Scientist: One tyrosine stands out on this target, the multidrug resistance operon repressor from Clostridium: it touches both the first and last helices of our 93-residue minibinder.

The target is: MEELYFLNYCGAIYRKSQLYIKAALSDRNMSFSDAMVLIYVSANPGTIQDDIGSNLSIDKSVVARSIKSLEALGLLTRTEDLSNQRVKKVYTTEAAKEFKTYWNKIISQWNKTILADLTPEERSMVIYANYKIKVSAIAADIQNEIKQIK

The starting binder is: SEEIKKTFLLVAKIGIEYYEDDEEVKEIYDLLDSEKGREYLRKAKENAEKLSLEKLAKILYAAIQYLAVSIDKEKEELFFEILKVYGKRVKEQ

The two are predicted to dock like this:
């Protein structure tokens, strides 16, 4: 019975966090996927569009729209690969550095809010436990888990 | 292992108490979140015995934050190797 409450806590925290991020992006004319694409390209300059979609698990059409929107905002550029003209490399602009600073600030602020009632010991245990839970979730074989139910 | 868990918790606690707004930790996080991140950690591993304990703690704390949101097996392996060295050096003090 208590295991059901774990997923409910995670879902509530995640949904509220999405609302916060959407509100924080509203004045910038950016969607959540726009932000994810921009941050990914910032960490992976010169990446190609297909790699963005596969690494973020975002549909190719959504990635394409986000790249166009981010270009219109002056946050991304695309250049042609000299070795393969059908492939365009994606880069952030100088303007994107201000967004990355803003992004880090809004995420840091949100974490401070939702963790505010925890001691440093409790926060360290949350970090460690969440890491272990993440490793287990990534390693799990979903099809095998479903077979166990019959 | 229990030693790895203890060291992980120690680094996380030090980071929370002393490095929450630390500019060097933010810079290291940005390096880890870039194409240079793997090489940065490889060099940190190679120099783990020579780097100050404070520098190692900042690297490890930045890596904890990075690995919370990212999947990178090589960076994860390097993190635990550096964490083991940090734990040994702390015990020797």

Colleague: That's the target's Y131. Every structure and outcome here is computed, with no binding measurements behind it. Each step mutates the template, the best design so far, and is compared with it.

Scientist: What's the verdict on I71N?

Colleague: Favourable: predicted binding improves, making this the template. The loop isoleucine rested on the target's I138, whereas asparagine only grazes I138 and K134. Binder L67 gains contact with Y131, so the benefit may be indirect.

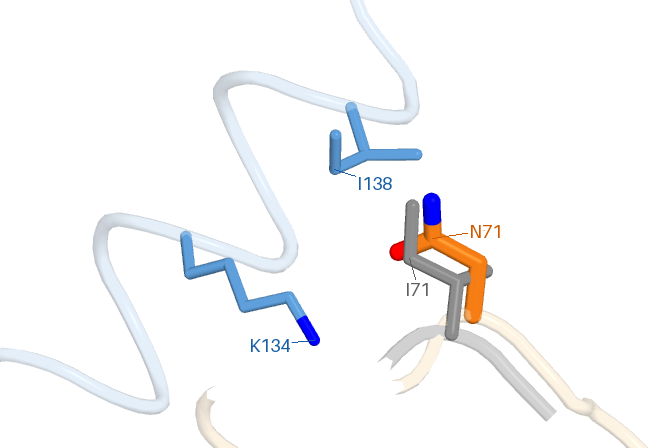
I71N beside target K134 and I138, with the old side chain gray, the new one orange and target residues blue. In every panel, a dashed line is a polar contact in that particular model; the text counts only contacts that most of the models share.

Scientist: Do D33E, Y66L and L67Q improve recognition of the target?

Colleague: Yes, predicted recognition improves, and all three carry forward. D33 only brushed the target's A43; the longer glutamate hydrogen-bonds to S42 and forms a salt bridge with K100. Binder L66 meets A43, which tyrosine didn't, while Q67 keeps leucine's contacts. No single mutation can take the credit.

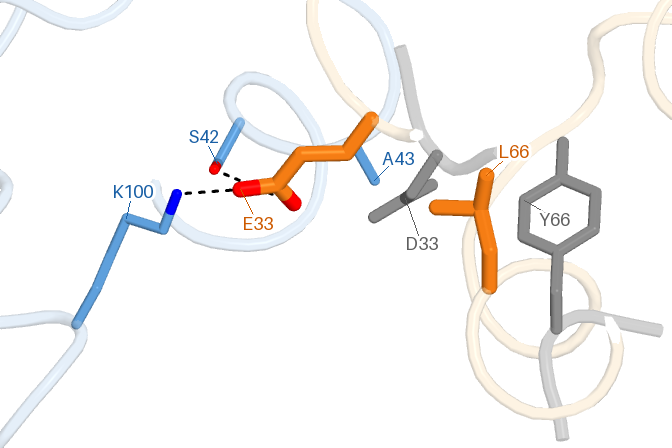
D33E and Y66L with target S42, A43 and K100.

Scientist: Do K13A, L66I and E76D make the association less stable?

Colleague: Yes, much less stable in the prediction. Alanine cannot keep K13's salt bridge to the target's E121, and I66 loses the target's A43. D76 still hydrogen-bonds to Y131, so the other two look likelier causes.

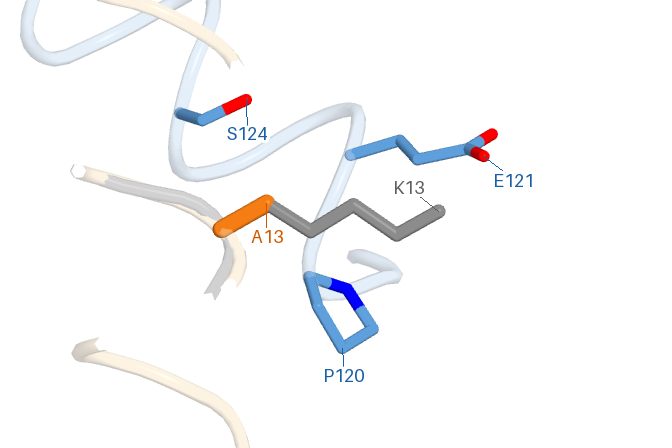
K13A with target P120, E121 and S124.

Scientist: Can I order L9I, E33D and R89K without worrying about losing binding?

Colleague: No, binding is expected to drop. I9 loses the target's M125, and the shorter D33 gives up its S42 hydrogen bond and K100 salt bridge. Neither residue at binder position 89 makes lasting contact.

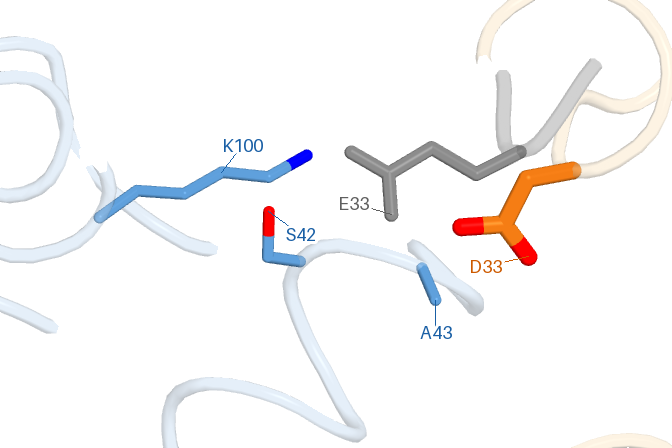
E33D with target S42, A43 and K100.

Scientist: What about A12I with E33D?

Colleague: Very unfavourable, with far weaker predicted binding. D33 again loses the target's S42 and K100. I12 extends from the target's S124 to I127 and Y128, but binder F8 and I16 lose I127, perhaps crowded out.

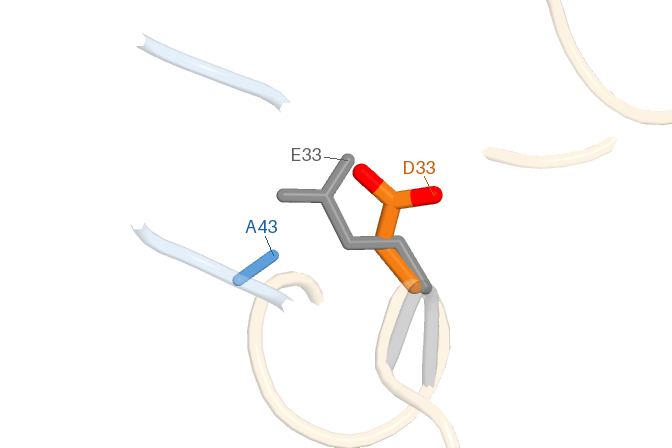
E33D near target A43, with the old binder laid onto the new pose.

Scientist: Does L66R improve recognition?

Colleague: No, computed recognition worsens sharply. Leucine lay against the target's A43, and arginine finds no lasting partner. Binder V69 also loses A43, and E33 its S42 hydrogen bond. A long, charged side chain probably unsettles this snug patch.

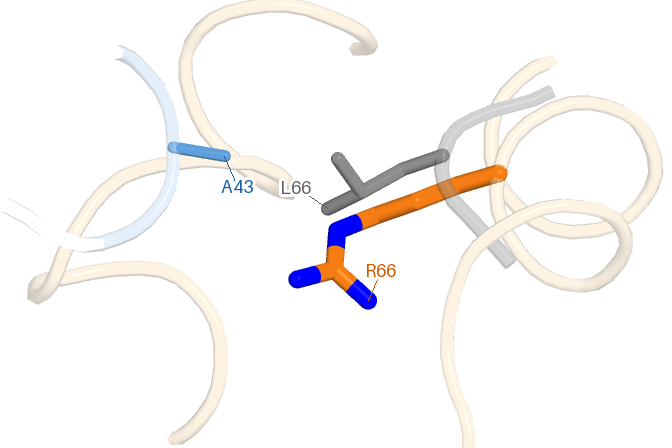
L66R near target A43.

Scientist: Do I16V and E33D destabilize the complex?

Colleague: Yes, it's predicted to be far less stable. The smaller valine keeps the target's P120 and R123 but loses S124 and I127. D33 retains the K100 salt bridge this time, though not S42. Both shortened side chains may contribute.

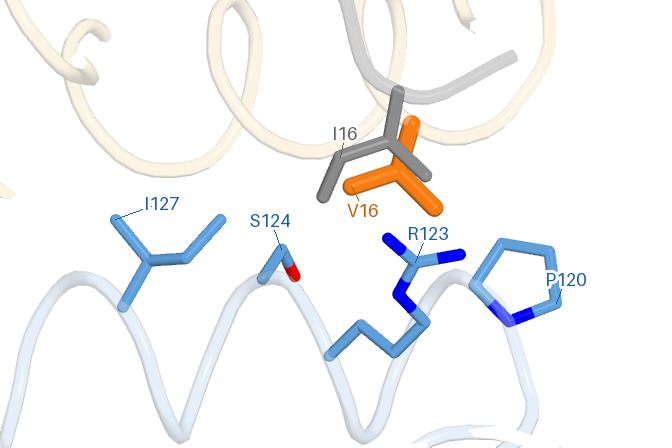
I16V with target P120, R123, S124 and I127.

Scientist: Can I order D72T without risking binding?

Colleague: No, expect a large drop. The aspartate only skimmed the target's N44, so its own contacts don't explain this. Binder E33, A68 and V69 all lose interactions, suggesting that D72 helps shape its loop.

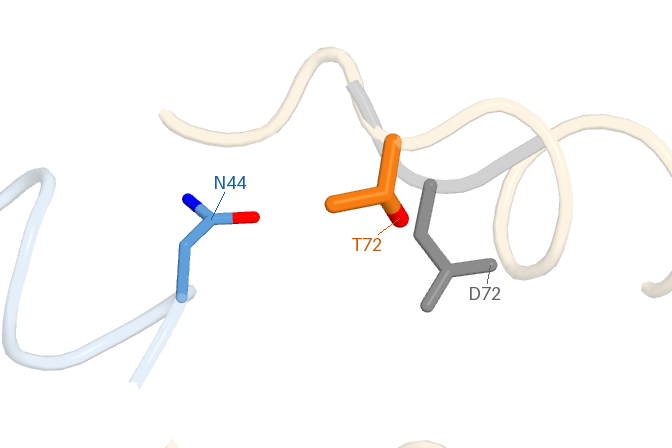
D72T near target N44.

Scientist: What's the verdict on A12T and Q67L?

Colleague: Favourable: modelled binding improves, and both join the template. T12 keeps the target's S124 and adds I127, although binder F8 and I16 lose that residue. L67, like glutamine, lies against Y131 with its backbone bonded to K134. Leucine may suit the aromatic ring better, but neither mutation is isolated.

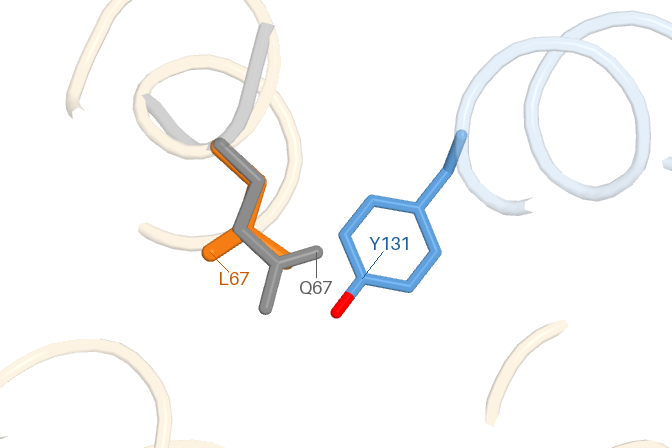
Q67L beside target Y131.

Scientist: Do E33M and N71L help recognition?

Colleague: No, predicted recognition worsens. Methionine stays against the target's S42 and A43 but, being uncharged, cannot form the K100 salt bridge. L71 loses asparagine's hydrogen bonds to the target's Y40 and N44.

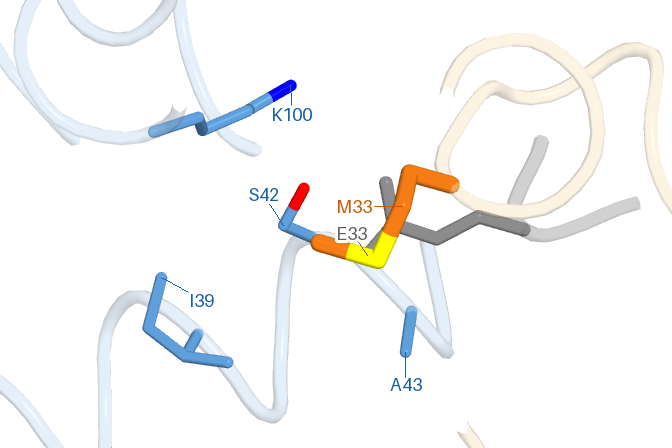
E33M with target I39, S42, A43 and K100.

Scientist: Do K5Q, L9V and E76A loosen the association?

Colleague: Yes, the computed association weakens. Q5 still meets the target's Y128, but the shorter V9 no longer reaches it. Alanine cannot replace E76's hydrogen bond to Y131. Either loss could matter.

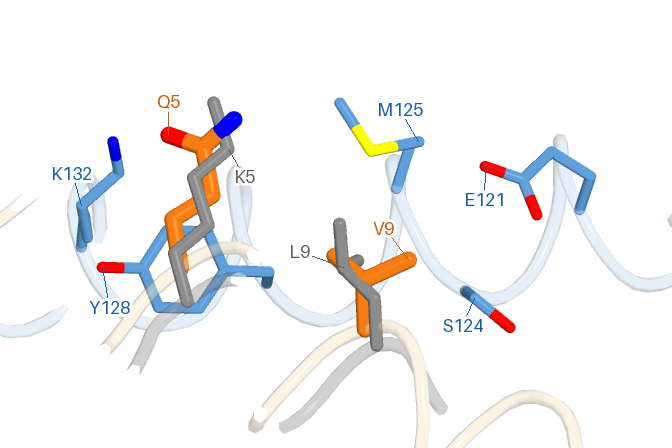
L9V and K5Q with target E121, S124, M125, Y128 and K132.

Scientist: Can I order Q65K with N71V and keep binding?

Colleague: Yes, binding is predicted to improve, and this becomes the template. Valine trades asparagine's hydrogen bond to the target's Y40 for close contact with Y40 and N55, keeping the backbone bond to N44. Binder E20 gains a salt bridge to R123. Position 65 makes no lasting contact either way, so valine's fit is the likelier explanation, though unproven.

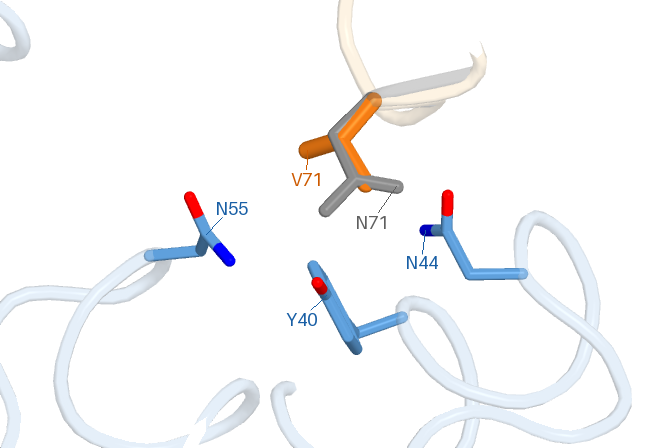
N71V with target Y40, N44 and N55.

Scientist: And the verdict on E76N with F80Y?

Colleague: Unfavourable, with weaker predicted binding. N76 preserves the hydrogen bond to the target's Y131, but Y80 scarcely reaches the ring that phenylalanine leaned on, and binder L67 loses it too. The added hydroxyl may disturb that hydrophobic cluster.

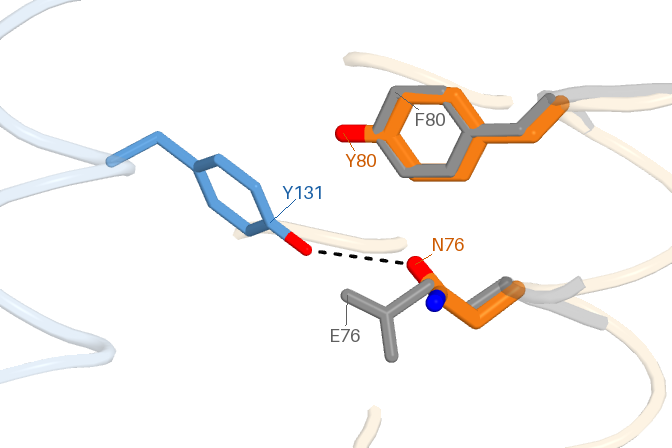
E76N and F80Y around target Y131.

Scientist: Is recognition better with F8H and E33K?

Colleague: No, predicted recognition is far worse, and the binder has no reliable placement, so new contacts can't be read. Plausibly, polar histidine replaces F8 poorly against the target's Y128, while K33 repels the target's K100.

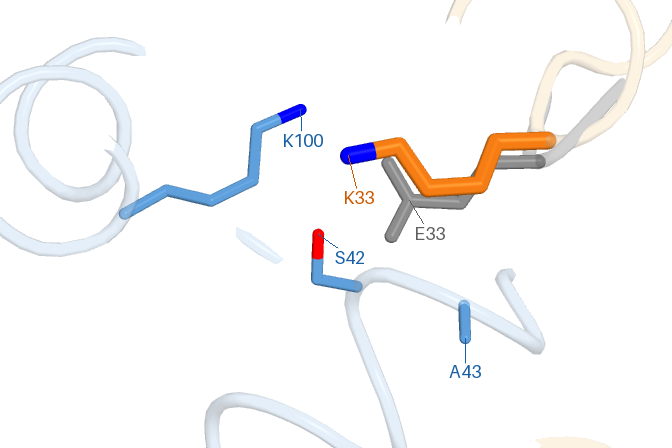
E33K with target S42, A43 and K100.

Scientist: Do A68Q and E76K make the association less stable?

Colleague: Yes, modelled stability falls. Q68 keeps the backbone bond to the target's K134, and K76 still hydrogen-bonds to Y131, so local contacts don't explain it. Farther away, binder K13 and E20 lose their salt bridges.

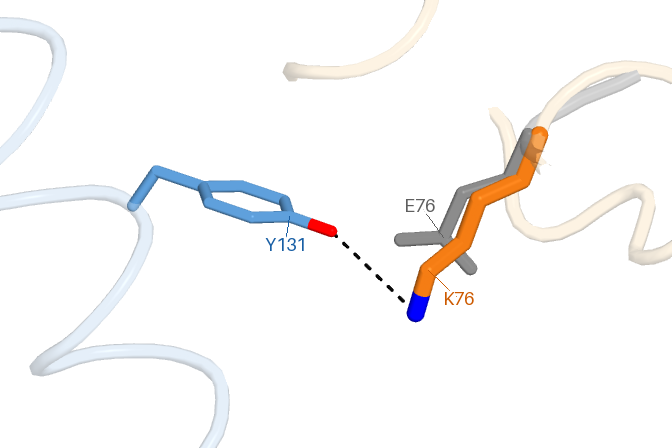
E76K beside target Y131.

Scientist: Could I order E33K, V71I and E76M without losing binding?

Colleague: No, predicted binding drops steeply. K33 loses the bonds to the target's S42 and K100, putting positive charge where negative charge was paired. I71 keeps the target's N55 but loses Y40 and N44, and M76 touches Y131 without a hydrogen bond.

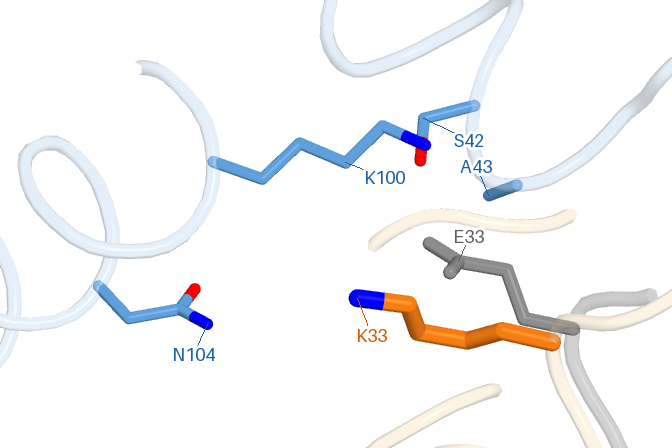
E33K with target S42, A43, K100 and N104.

Scientist: Which design comes out best overall?

Colleague: The template from the Q65K and N71V step. It carries A12T, D33E, Q65K, Y66L and I71V relative to the start, with far better predicted binding and a confidently modelled interface.

Its sequence is: SEEIKKTFLLVTKIGIEYYEDDEEVKEIYDLLESEKGREYLRKAKENAEKLSLEKLAKILYAAIKLLAVSVDKEKEELFFEILKVYGKRVKEQ

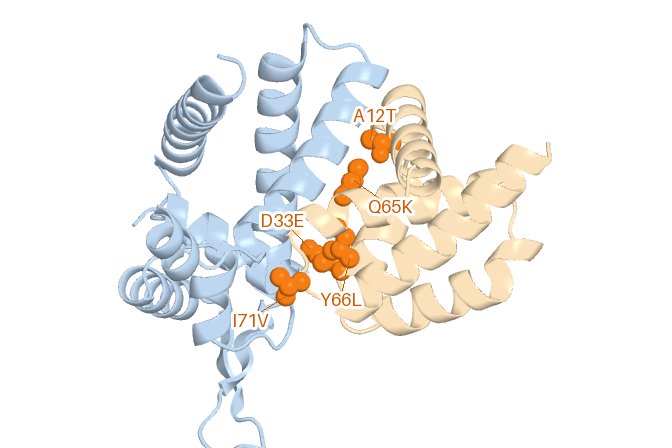
The final complex, target pale blue and binder pale orange, with side chains that differ from the start as orange spheres.

Scientist: So what does this target want from a binder?

Colleague: The predictions favour a largely hydrophobic first helix: binder F8, L9, a modest T12 and I16, against the target's stretch from P120 to Y128. At its edge, binder K13 and E20 pair with the target's E121 and R123. Around the target's Y131, they favour nonpolar L67 and F80, with E76 supplying a hydrogen bond.

On the other patch, they favour glutamate at binder position 33, long enough to reach both the target's S42 and K100, and a compact valine at 71 against Y40 and N55. Backbone bonds from binder A68 to K134, and from V69 and V71 to N44, complete the interface.

Keep binder L66 and D72 despite their sparse final contacts, since L66R and D72T each sharply weaken predicted binding alone. The other warnings come from combined mutations and are less certain: avoid shortening 9, 13 or 16, adding polarity at 8 or 80, replacing E76, or shortening, neutralizing or reversing the charge of E33.